Substitutions in a minibinder against SUI1

The target is the eukaryotic protein translation factor SUI1 homolog.

Target sequence: MSGLDIQVPTAYDPFAEANAEDSGAGAKEYVHVRIQQRNGRKSLTTVQGLKKEFSYNKILKDLKKEFCCNGTVVQDPELGQVIQLQGDQRKNVATFLVQAGIVKKEHIKIHGF

Starting binder sequence: QNFPLLDLDISGMSETAVRYYYKINETIREYYRVRREYAYLAYYGLASEAYLQELRENIEFDKKAILGLLATFEEILAQ

Predicted structure:
């Protein structure tokens, strides 16, 4: 039940009012799309937080074809698998992931604006 | 590292392959442009070491991009 009360000795929000139980995933299970500026001329877009049941290599292959860019999947010690794409592909990636049904629009965060 | 421009008959390529063809050549041209800028500035001592290092990083970035784009291009042509 909501247990609104007992609650929460630690700001733990028992119901999703809140409202989801603590699933442990970056809370809300967001997919994060970020830009990494390499220098004044070059940038990379990273995609972090895709569910592990997806084939990252198949998604990467489609992204590379759609955006005509280089990319790779890297293993990050803290974040797990992360897709990297050359250039600022943030809008392109977010649109693709939502349209393909891989991530809901409300569960994707675009950073760096 | 030497990257000759692609010079292929594109009339039978898919739209995706044509986009890759032009993107590869665009990237190759940029790679040589940055190499020429670096060579000029380094020879005449006209740039800081920090700027020269940035150019070296851009040259390496473009090299990796060309190699990756070529690999994907070959996969596209094989489809």
């Amino acid at each position: 039940m909501s247990g609104l009360d007992i609650q929460v000795p630690t700001a733990y929000d028992p119901f999703a009012e809140a409202n989801a139980e603590d699933s442990g995933a970056g809370a809300k299970e967001y997919v994060h799309v970020r830009i990494q500026q390499r220098n004044g001329r070059k940038s990379l877009t990273t995609v972090q937080g895709l569910k592990k049941e997806f084939s990252y290599n198949k998604i990467l292959k489609d992204l590379k074809k759609e955006f005509c860019c280089n990319g790779t999947v890297v293993q990050d010690p803290e974040l797990g698998q992360v897709i990297q794409l050359q250039g600022d592909q943030r809008k392109n990636v977010a649109t693709f992931l939502v349209q393909a049904g891989i991530v809901k629009k409300e569960h994707i965060k675009i950073h760096g604006f | 590292q030497n990257f000759p421009l692609l010079d292929l008959d594109i009339s039978g390529m898919s739209e995706t392959a044509v986009r890759y063809y032009y993107k590869i050549n665009e990237t190759i041209r940029e790679y040589y442009r940055v190499r020429r800028e670096y060579a000029y500035l380094a020879y005449y001592g006209l740039a800081s070491e920090a700027y020269l290092q940035e150019l070296r990083e851009n040259i390496e970035f473009d090299k990796k991009a060309i190699l990756g784009l070529l690999a994907t291009f070959e996969e596209i042509l094989a489809q």

All structures and effects described here are computational predictions about the binding interface, not measurements.

What do E54Q and L69N do to the starting binder?

Prediction: The pair is expected to hurt. In the binder's second helix, Glu54 rests against target Asn39 and Leu69 against target Cys69, whereas the variant cannot be placed reliably on the target. A polar asparagine may suit the cysteine less well than leucine does, though either substitution could be responsible. The start remains the running best.

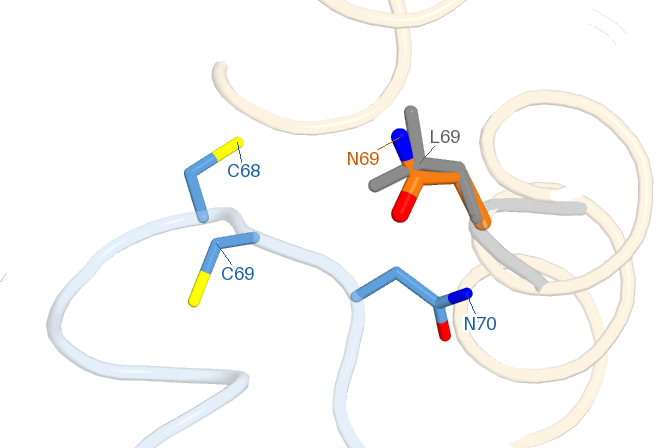
L69N, overlaid on the earlier pose near target Cys68, Cys69 and Asn70, with the old side chain gray, the new one orange and target residues blue. Only one of the repeated predictions is pictured each time, with dashes for its possible hydrogen bonds; the description keeps to bonds found in a majority of the models.

How does I76K fare on its own?

Prediction: It is predicted to be damaging and is dropped. Binder Ile76, late in the second helix, lies against target Lys65. The substitution would put one positive charge beside another, which may explain why the variant has no dependable binding pose.

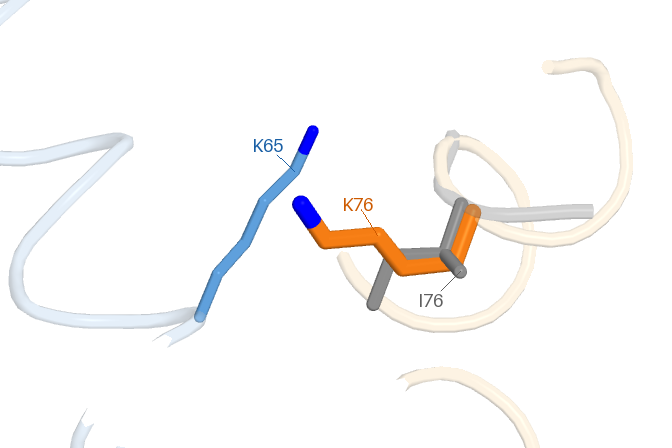
I76K, overlaid on the earlier pose beside target Lys65.

What about A65T, in the second helix?

Prediction: Predicted binding is improved. Binder Ala65 only grazes target Asn70 and Gln86, while threonine sits against Gln86 and hydrogen-bonds to it. Its added hydroxyl and methyl groups seem to give the glutamine both a polar partner and a small surface to rest on. This variant becomes the running best.

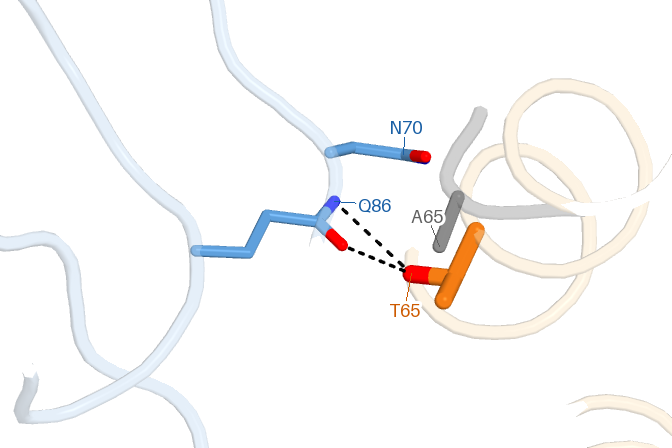
A65T with target Asn70 and Gln86.

What happens when D62Y and K64D are added?

Prediction: They are expected to help, and both carry forward. Binder Asp62 gives up a salt bridge to target Lys42, and the tyrosine only brushes target Arg41. Binder Glu30 and Asn58 also lose hold of that lysine, and at binder position 64 a backbone hydrogen bond to target Asn70 fades to a light touch. These losses do not explain the gain.

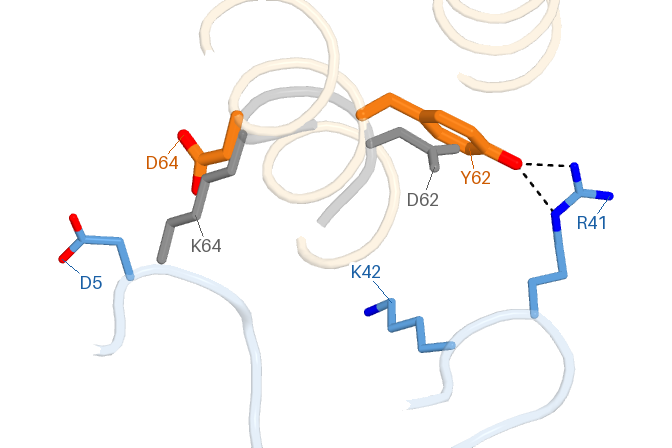
D62Y and K64D with target Asp5, Arg41 and Lys42.

How does the binder respond to R19I, Y20N and G68S?

Prediction: Predicted binding is sharply reduced, so none is kept. In the binder's first helix, Arg19 and Tyr20 hydrogen-bond to the target backbone at Glu66 and Lys64 respectively, and the tyrosine leans on target Lys65 and Cys68. Binder Gly68 just reaches target Asn70. The variant finds no convincing placement, possibly because isoleucine has no side-chain donor and asparagine has no ring.

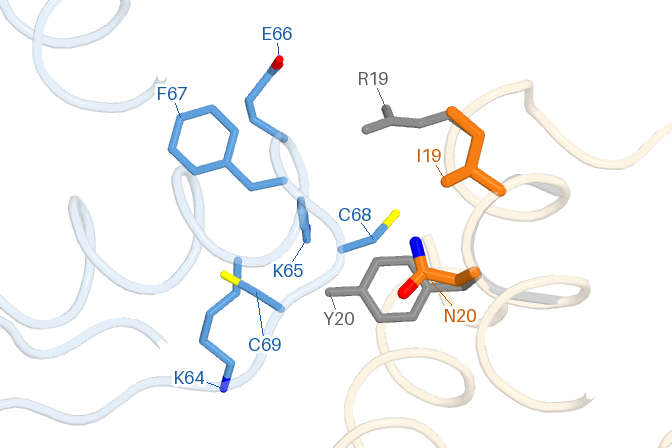
Y20N and R19I, overlaid on the earlier pose along target Lys64 to Cys69.

What follows from combining Y62D, G68F and L69Q?

Prediction: The combination is predicted to be very damaging and is set aside. No trustworthy complex emerges. Binder position 62 merely regains its original aspartate, so suspicion falls on the other substitutions: phenylalanine adds bulk where glycine skims target Asn70, and glutamine puts a polar group where leucine meets target Cys69.

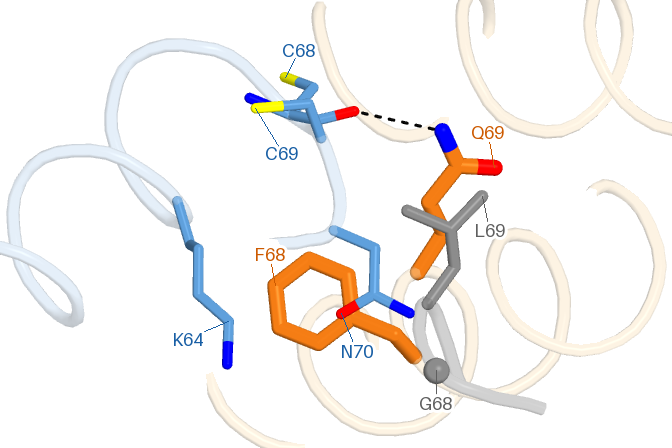
G68F and L69Q with target Lys64, Cys68, Cys69 and Asn70.

And E30Y together with L69A?

Prediction: This variant is expected to hurt greatly, and the running best stands. Binder Glu30 has no stable target partner at this stage, while binder Leu69 covers target Cys69. Cutting the leucine back to a methyl group is a plausible reason that the binding pose becomes uncertain, although the new tyrosine may contribute.

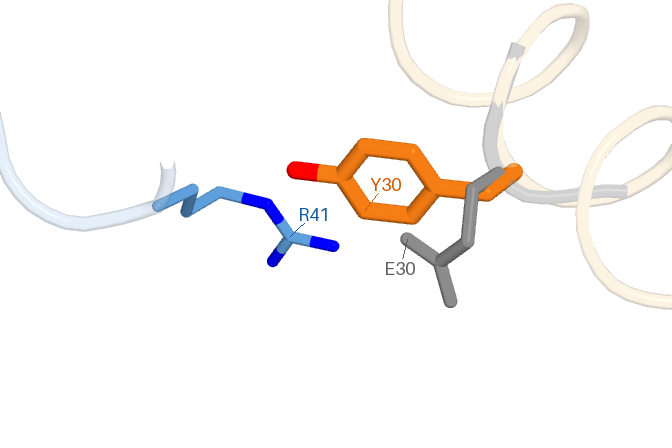
E30Y, overlaid on the earlier pose near target Arg41.

What is the effect of E54M with T65R?

Prediction: Predicted binding is greatly reduced, and both are discarded. Binder Glu54 hardly meets target Asn39, but binder Thr65 hydrogen-bonds to target Gln86 and has a backbone hydrogen bond with target Asn70. A long, charged arginine may not fit there, though the variant gives no reliable structure to check.

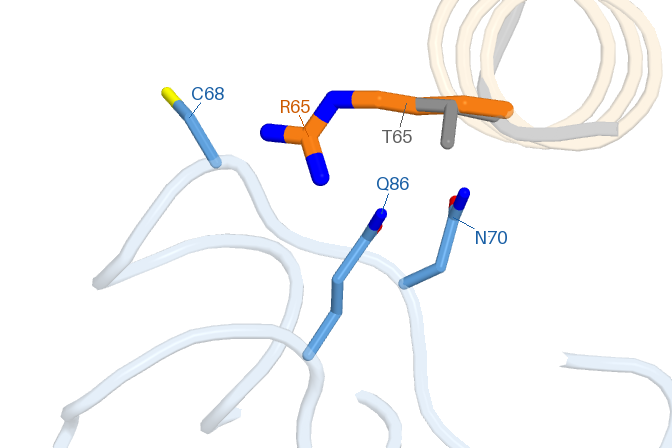
T65R, overlaid on the earlier pose near target Cys68, Asn70 and Gln86.

Where do Y20E and E60S lead?

Prediction: They are predicted to be severely damaging and are not kept. Binder Glu60 has no lasting target contact, which makes binder Tyr20 the likelier loss. Glutamate cannot lay a ring on target Cys68 or donate a side-chain hydrogen bond to the backbone of target Lys64. The variant's position on the target is unresolved.

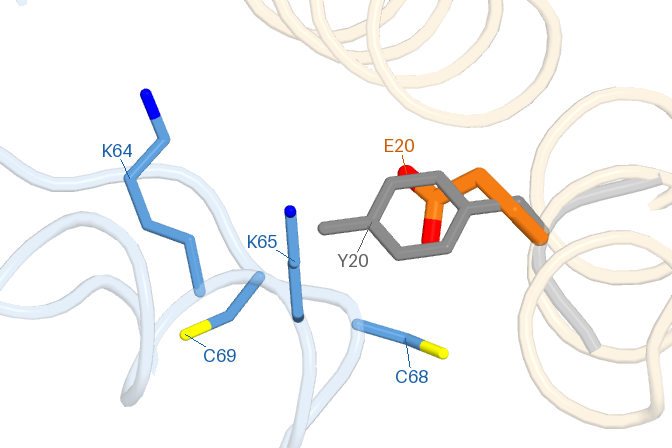
Y20E, overlaid on the earlier pose near target Lys64, Lys65, Cys68 and Cys69.

What if R19G, E30N and E60P are made together?

Prediction: They are expected to hurt badly, leaving the running best in place. Of the original binder residues, only Arg19 holds the target steadily, at the backbone of Glu66. Glycine removes that side chain, and both glycine and proline tend to destabilize helices. Either effect could account for the lack of a credible pose.

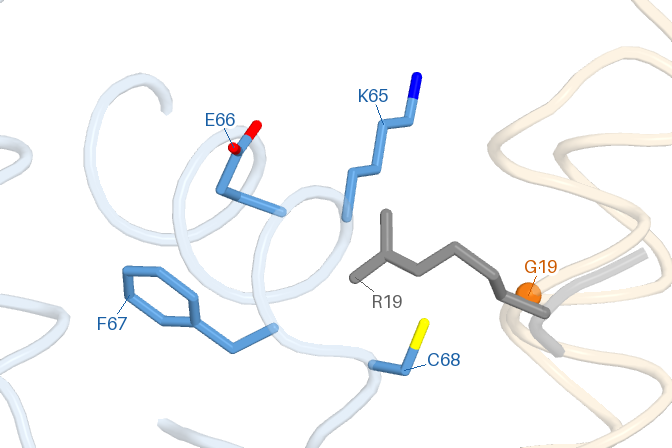
R19G with target Lys65 to Cys68.

What does the single reversion T65A do?

Prediction: Predicted binding is strongly reduced, so binder Thr65 stays. Alanine has no hydroxyl to offer target Gln86, and the variant no longer docks convincingly. Because this substitution comes alone, it ties the effect to the threonine side chain, in agreement with A65T.

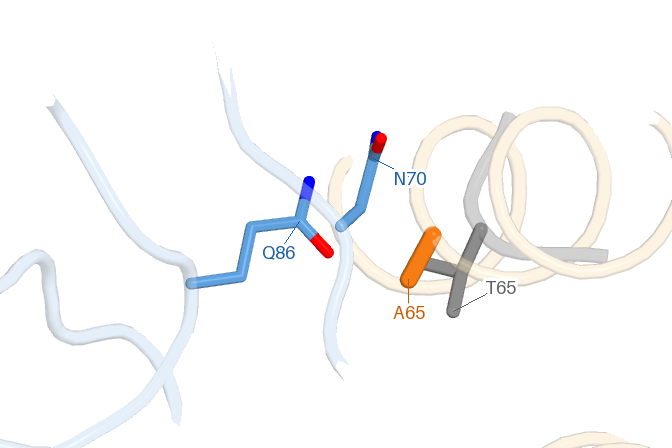
T65A with target Asn70 and Gln86.

How do E30L, I76Y and Q79M compare with the running best?

Prediction: The set is predicted to be damaging and is dropped. Where binder Ile76 nestles against target Lys65, tyrosine only skims target Lys61, Lys64 and Lys65. At the binder's tail, methionine loses the hydrogen bond from Gln79 to target Lys65. Binder position 30 has no steady contact either way, so a looser grip on that lysine may be the cost.

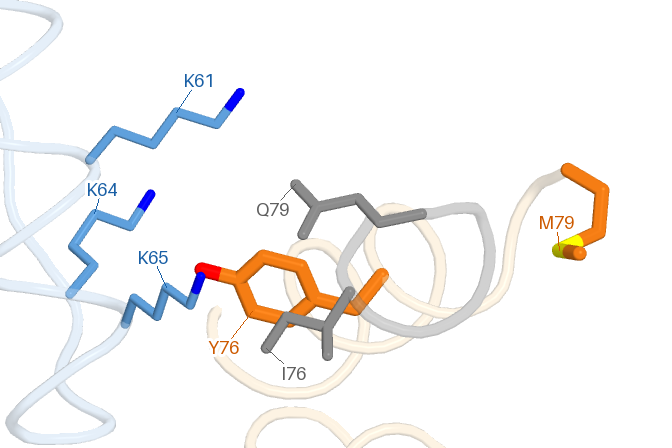
I76Y and Q79M with target Lys61, Lys64 and Lys65.

What comes of F61D with D64L?

Prediction: Predicted binding is essentially unchanged, and the running best is retained. Binder Phe61 presses on target Lys42 and Gln86, which aspartate touches only lightly, along with target Arg38. Binder Tyr62 now settles against target Lys42, perhaps making up the difference. Binder position 64 stays in marginal contact with target Asn70.

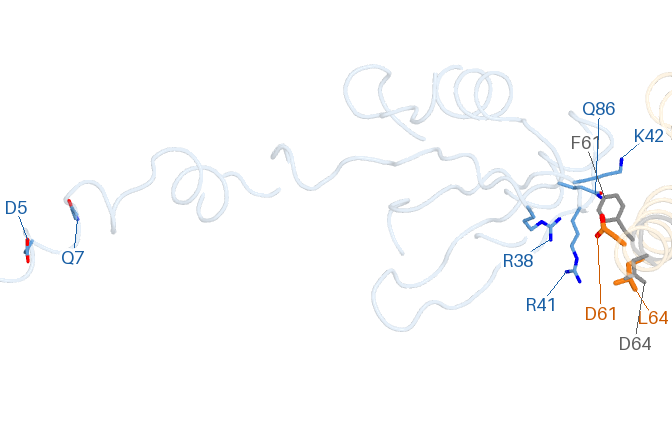
F61D and D64L with nearby target residues, including Arg38, Lys42 and Gln86.

What about T16W, in the first helix?

Prediction: It is predicted to be tolerated, with no clear gain, and is not adopted. Threonine and tryptophan at binder position 16 both rest on target Lys65, so the much larger side chain appears to add little.

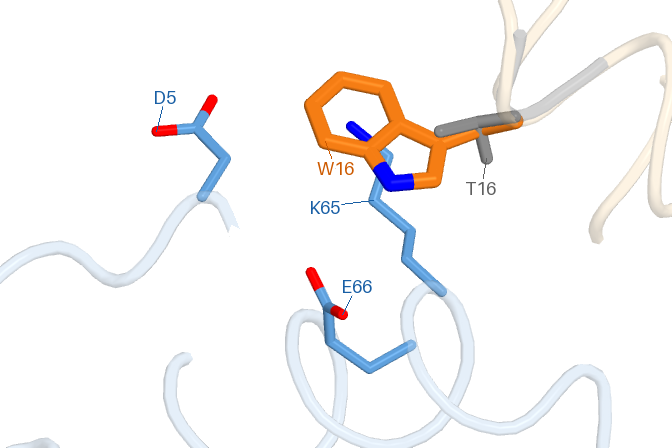
T16W near target Asp5, Lys65 and Glu66, with the old binder overlaid on the new pose.

How does the pair F61W and L69F perform?

Prediction: It is predicted to be advantageous and becomes the running best. Binder Trp61 keeps the contacts with target Lys42 and Gln86. Binder Phe69 retains the contact with target Cys69 and the backbone hydrogen bond to target Asn70, and now also lies against that asparagine. Broader side chains may cover these patches more fully, but neither substitution can be credited alone.

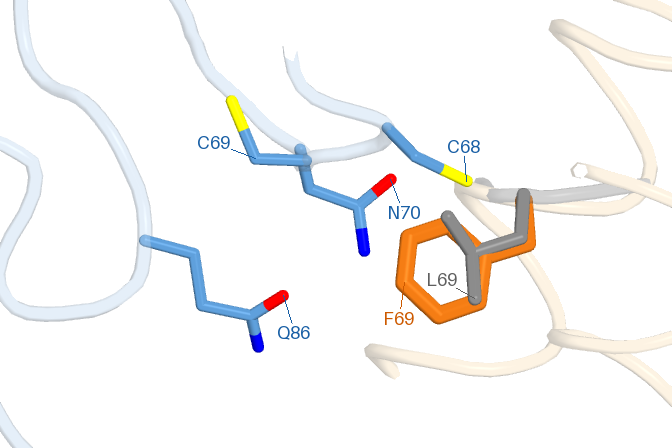
L69F with target Cys68, Cys69, Asn70 and Gln86.

What happens with the reversions W61F and T65A?

Prediction: They are expected to hurt and are not carried forward. Binder Phe61 still meets target Lys42, and binder Ala65 keeps the backbone hydrogen bond to target Asn70. Both positions, however, let go of target Gln86, which again suggests that this glutamine matters.

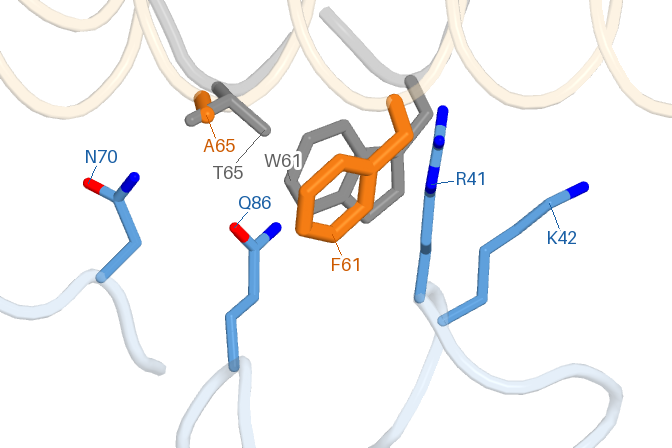
W61F and T65A with target Arg41, Lys42, Asn70 and Gln86.

What do Y20H, W61F and Y62D do together?

Prediction: Predicted binding is greatly reduced, and the running best holds. The binder shifts, its His20 staying on target Cys68 but hydrogen-bonding to the target backbone at Lys65 instead of Lys64. Binder Phe61 meets target Arg38 as well as Lys42 and Gln86. Binder position 62 trades a hydrogen bond to target Arg41 for a salt bridge to target Lys42, which binder Glu30 joins.

Elsewhere, binder Thr16 and Arg19 lose contacts with target Lys65, binder Asn58 gains a hydrogen bond to target Asn39, and a backbone bond to target Asn70 passes from binder Thr65 to Asp64. This mixed exchange does not explain so large a drop.

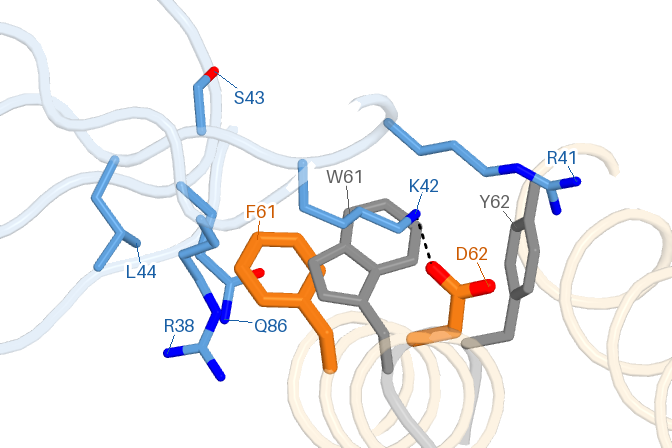
W61F and Y62D with target Arg38, Arg41 to Leu44, and Gln86.

And Y20H and Y62D combined with F69L?

Prediction: This variant is expected to help and becomes the running best. The pose shifts here too, with binder His20 bonding to the backbone of target Lys65, and binder Asp62 and Glu30 pairing with target Lys42. Binder Leu69 gives up the phenylalanine's contacts with target Asn70 and spans target Cys68 and Cys69. Binder Glu54 and Asn58 settle on target Asn39 and Lys42 respectively, while hydrogen bonds are lost from binder Arg19 to target Lys65 and from binder Thr65 to target Asn70.

The previous variant shares Y20H and Y62D, so the wide gap between them comes from having tryptophan at binder position 61, leucine at 69, or both, in place of phenylalanine.

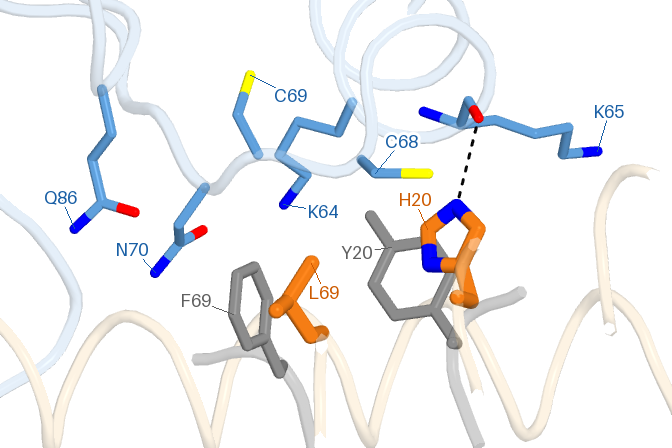
Y20H and F69L with target Lys64, Lys65, Cys68 to Asn70, and Gln86.

How do E57I, E75Y and I76W fare in the second helix?

Prediction: Predicted binding is reduced, and none of them is kept. Binder Glu75 forms a salt bridge with target Lys61 and binder Ile76 rests on target Lys65, but the tyrosine and tryptophan that replace them find no lasting partner. Binder position 57 only grazes target Asn39 either way, and binder Glu54 slips off that asparagine. The lost charge pair and the lost contact with target Lys65 are plausible causes, though their effects cannot be separated.

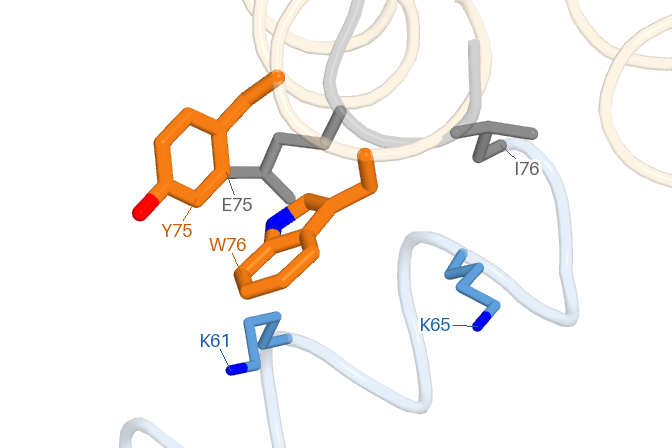
I76W and E75Y with target Lys61 and Lys65.

Which design comes out best overall?

It is the variant made by Y20H, Y62D and F69L, whose predicted binding is greatly improved over the start. It differs from the starting binder by Y20H, F61W, K64D and A65T, and its interface is modelled with confidence.

Final binder sequence: QNFPLLDLDISGMSETAVRHYYKINETIREYYRVRREYAYLAYYGLASEAYLQELRENIEWDKDTILGLLATFEEILAQ

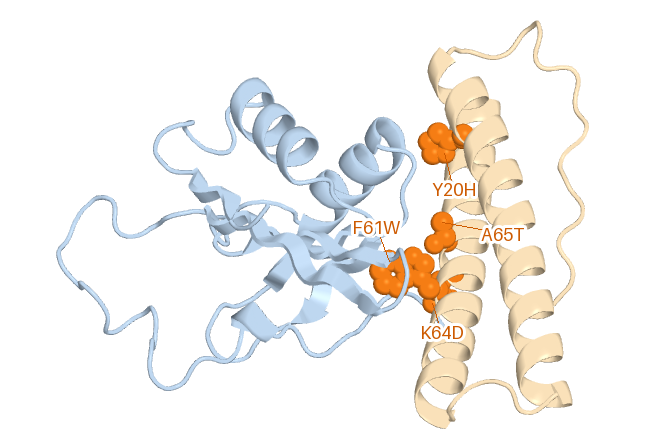
The final complex, with the target pale blue, the binder pale orange and the side chains that differ from the start as orange spheres.

What does this target want from a binder?

The predictions most clearly favor threonine at binder position 65, a compact hydrogen-bonding partner for target Gln86. They lean toward tryptophan at binder position 61, which in the best design covers target Arg38, Lys42, Ser43, Leu44 and Gln86, although it is never tested alone and aspartate is tolerated there alongside D64L. Around target Cys68 and Cys69, they favor a sizeable hydrophobic residue at binder position 69, such as leucine, and a hydrogen-bonding ring at binder position 20, histidine or tyrosine, with binder Arg19 reaching the nearby target backbone.

The target's lysines offer both charged tips and hydrocarbon stems. In the best design, binder Ile76 lies against target Lys65 and binder Glu75 pairs with target Lys61. Binder Glu30 and Asp62 form salt bridges with target Lys42, though an earlier variant improves without those bridges.

The predictions argue against alanine at binder position 65 and lysine at 76. Less certainly, because the substitutions come in groups, they also disfavor arginine at binder position 65, bulky aromatics at 75 and 76, small or polar residues at 69, and losing Arg19 or the ring at 20.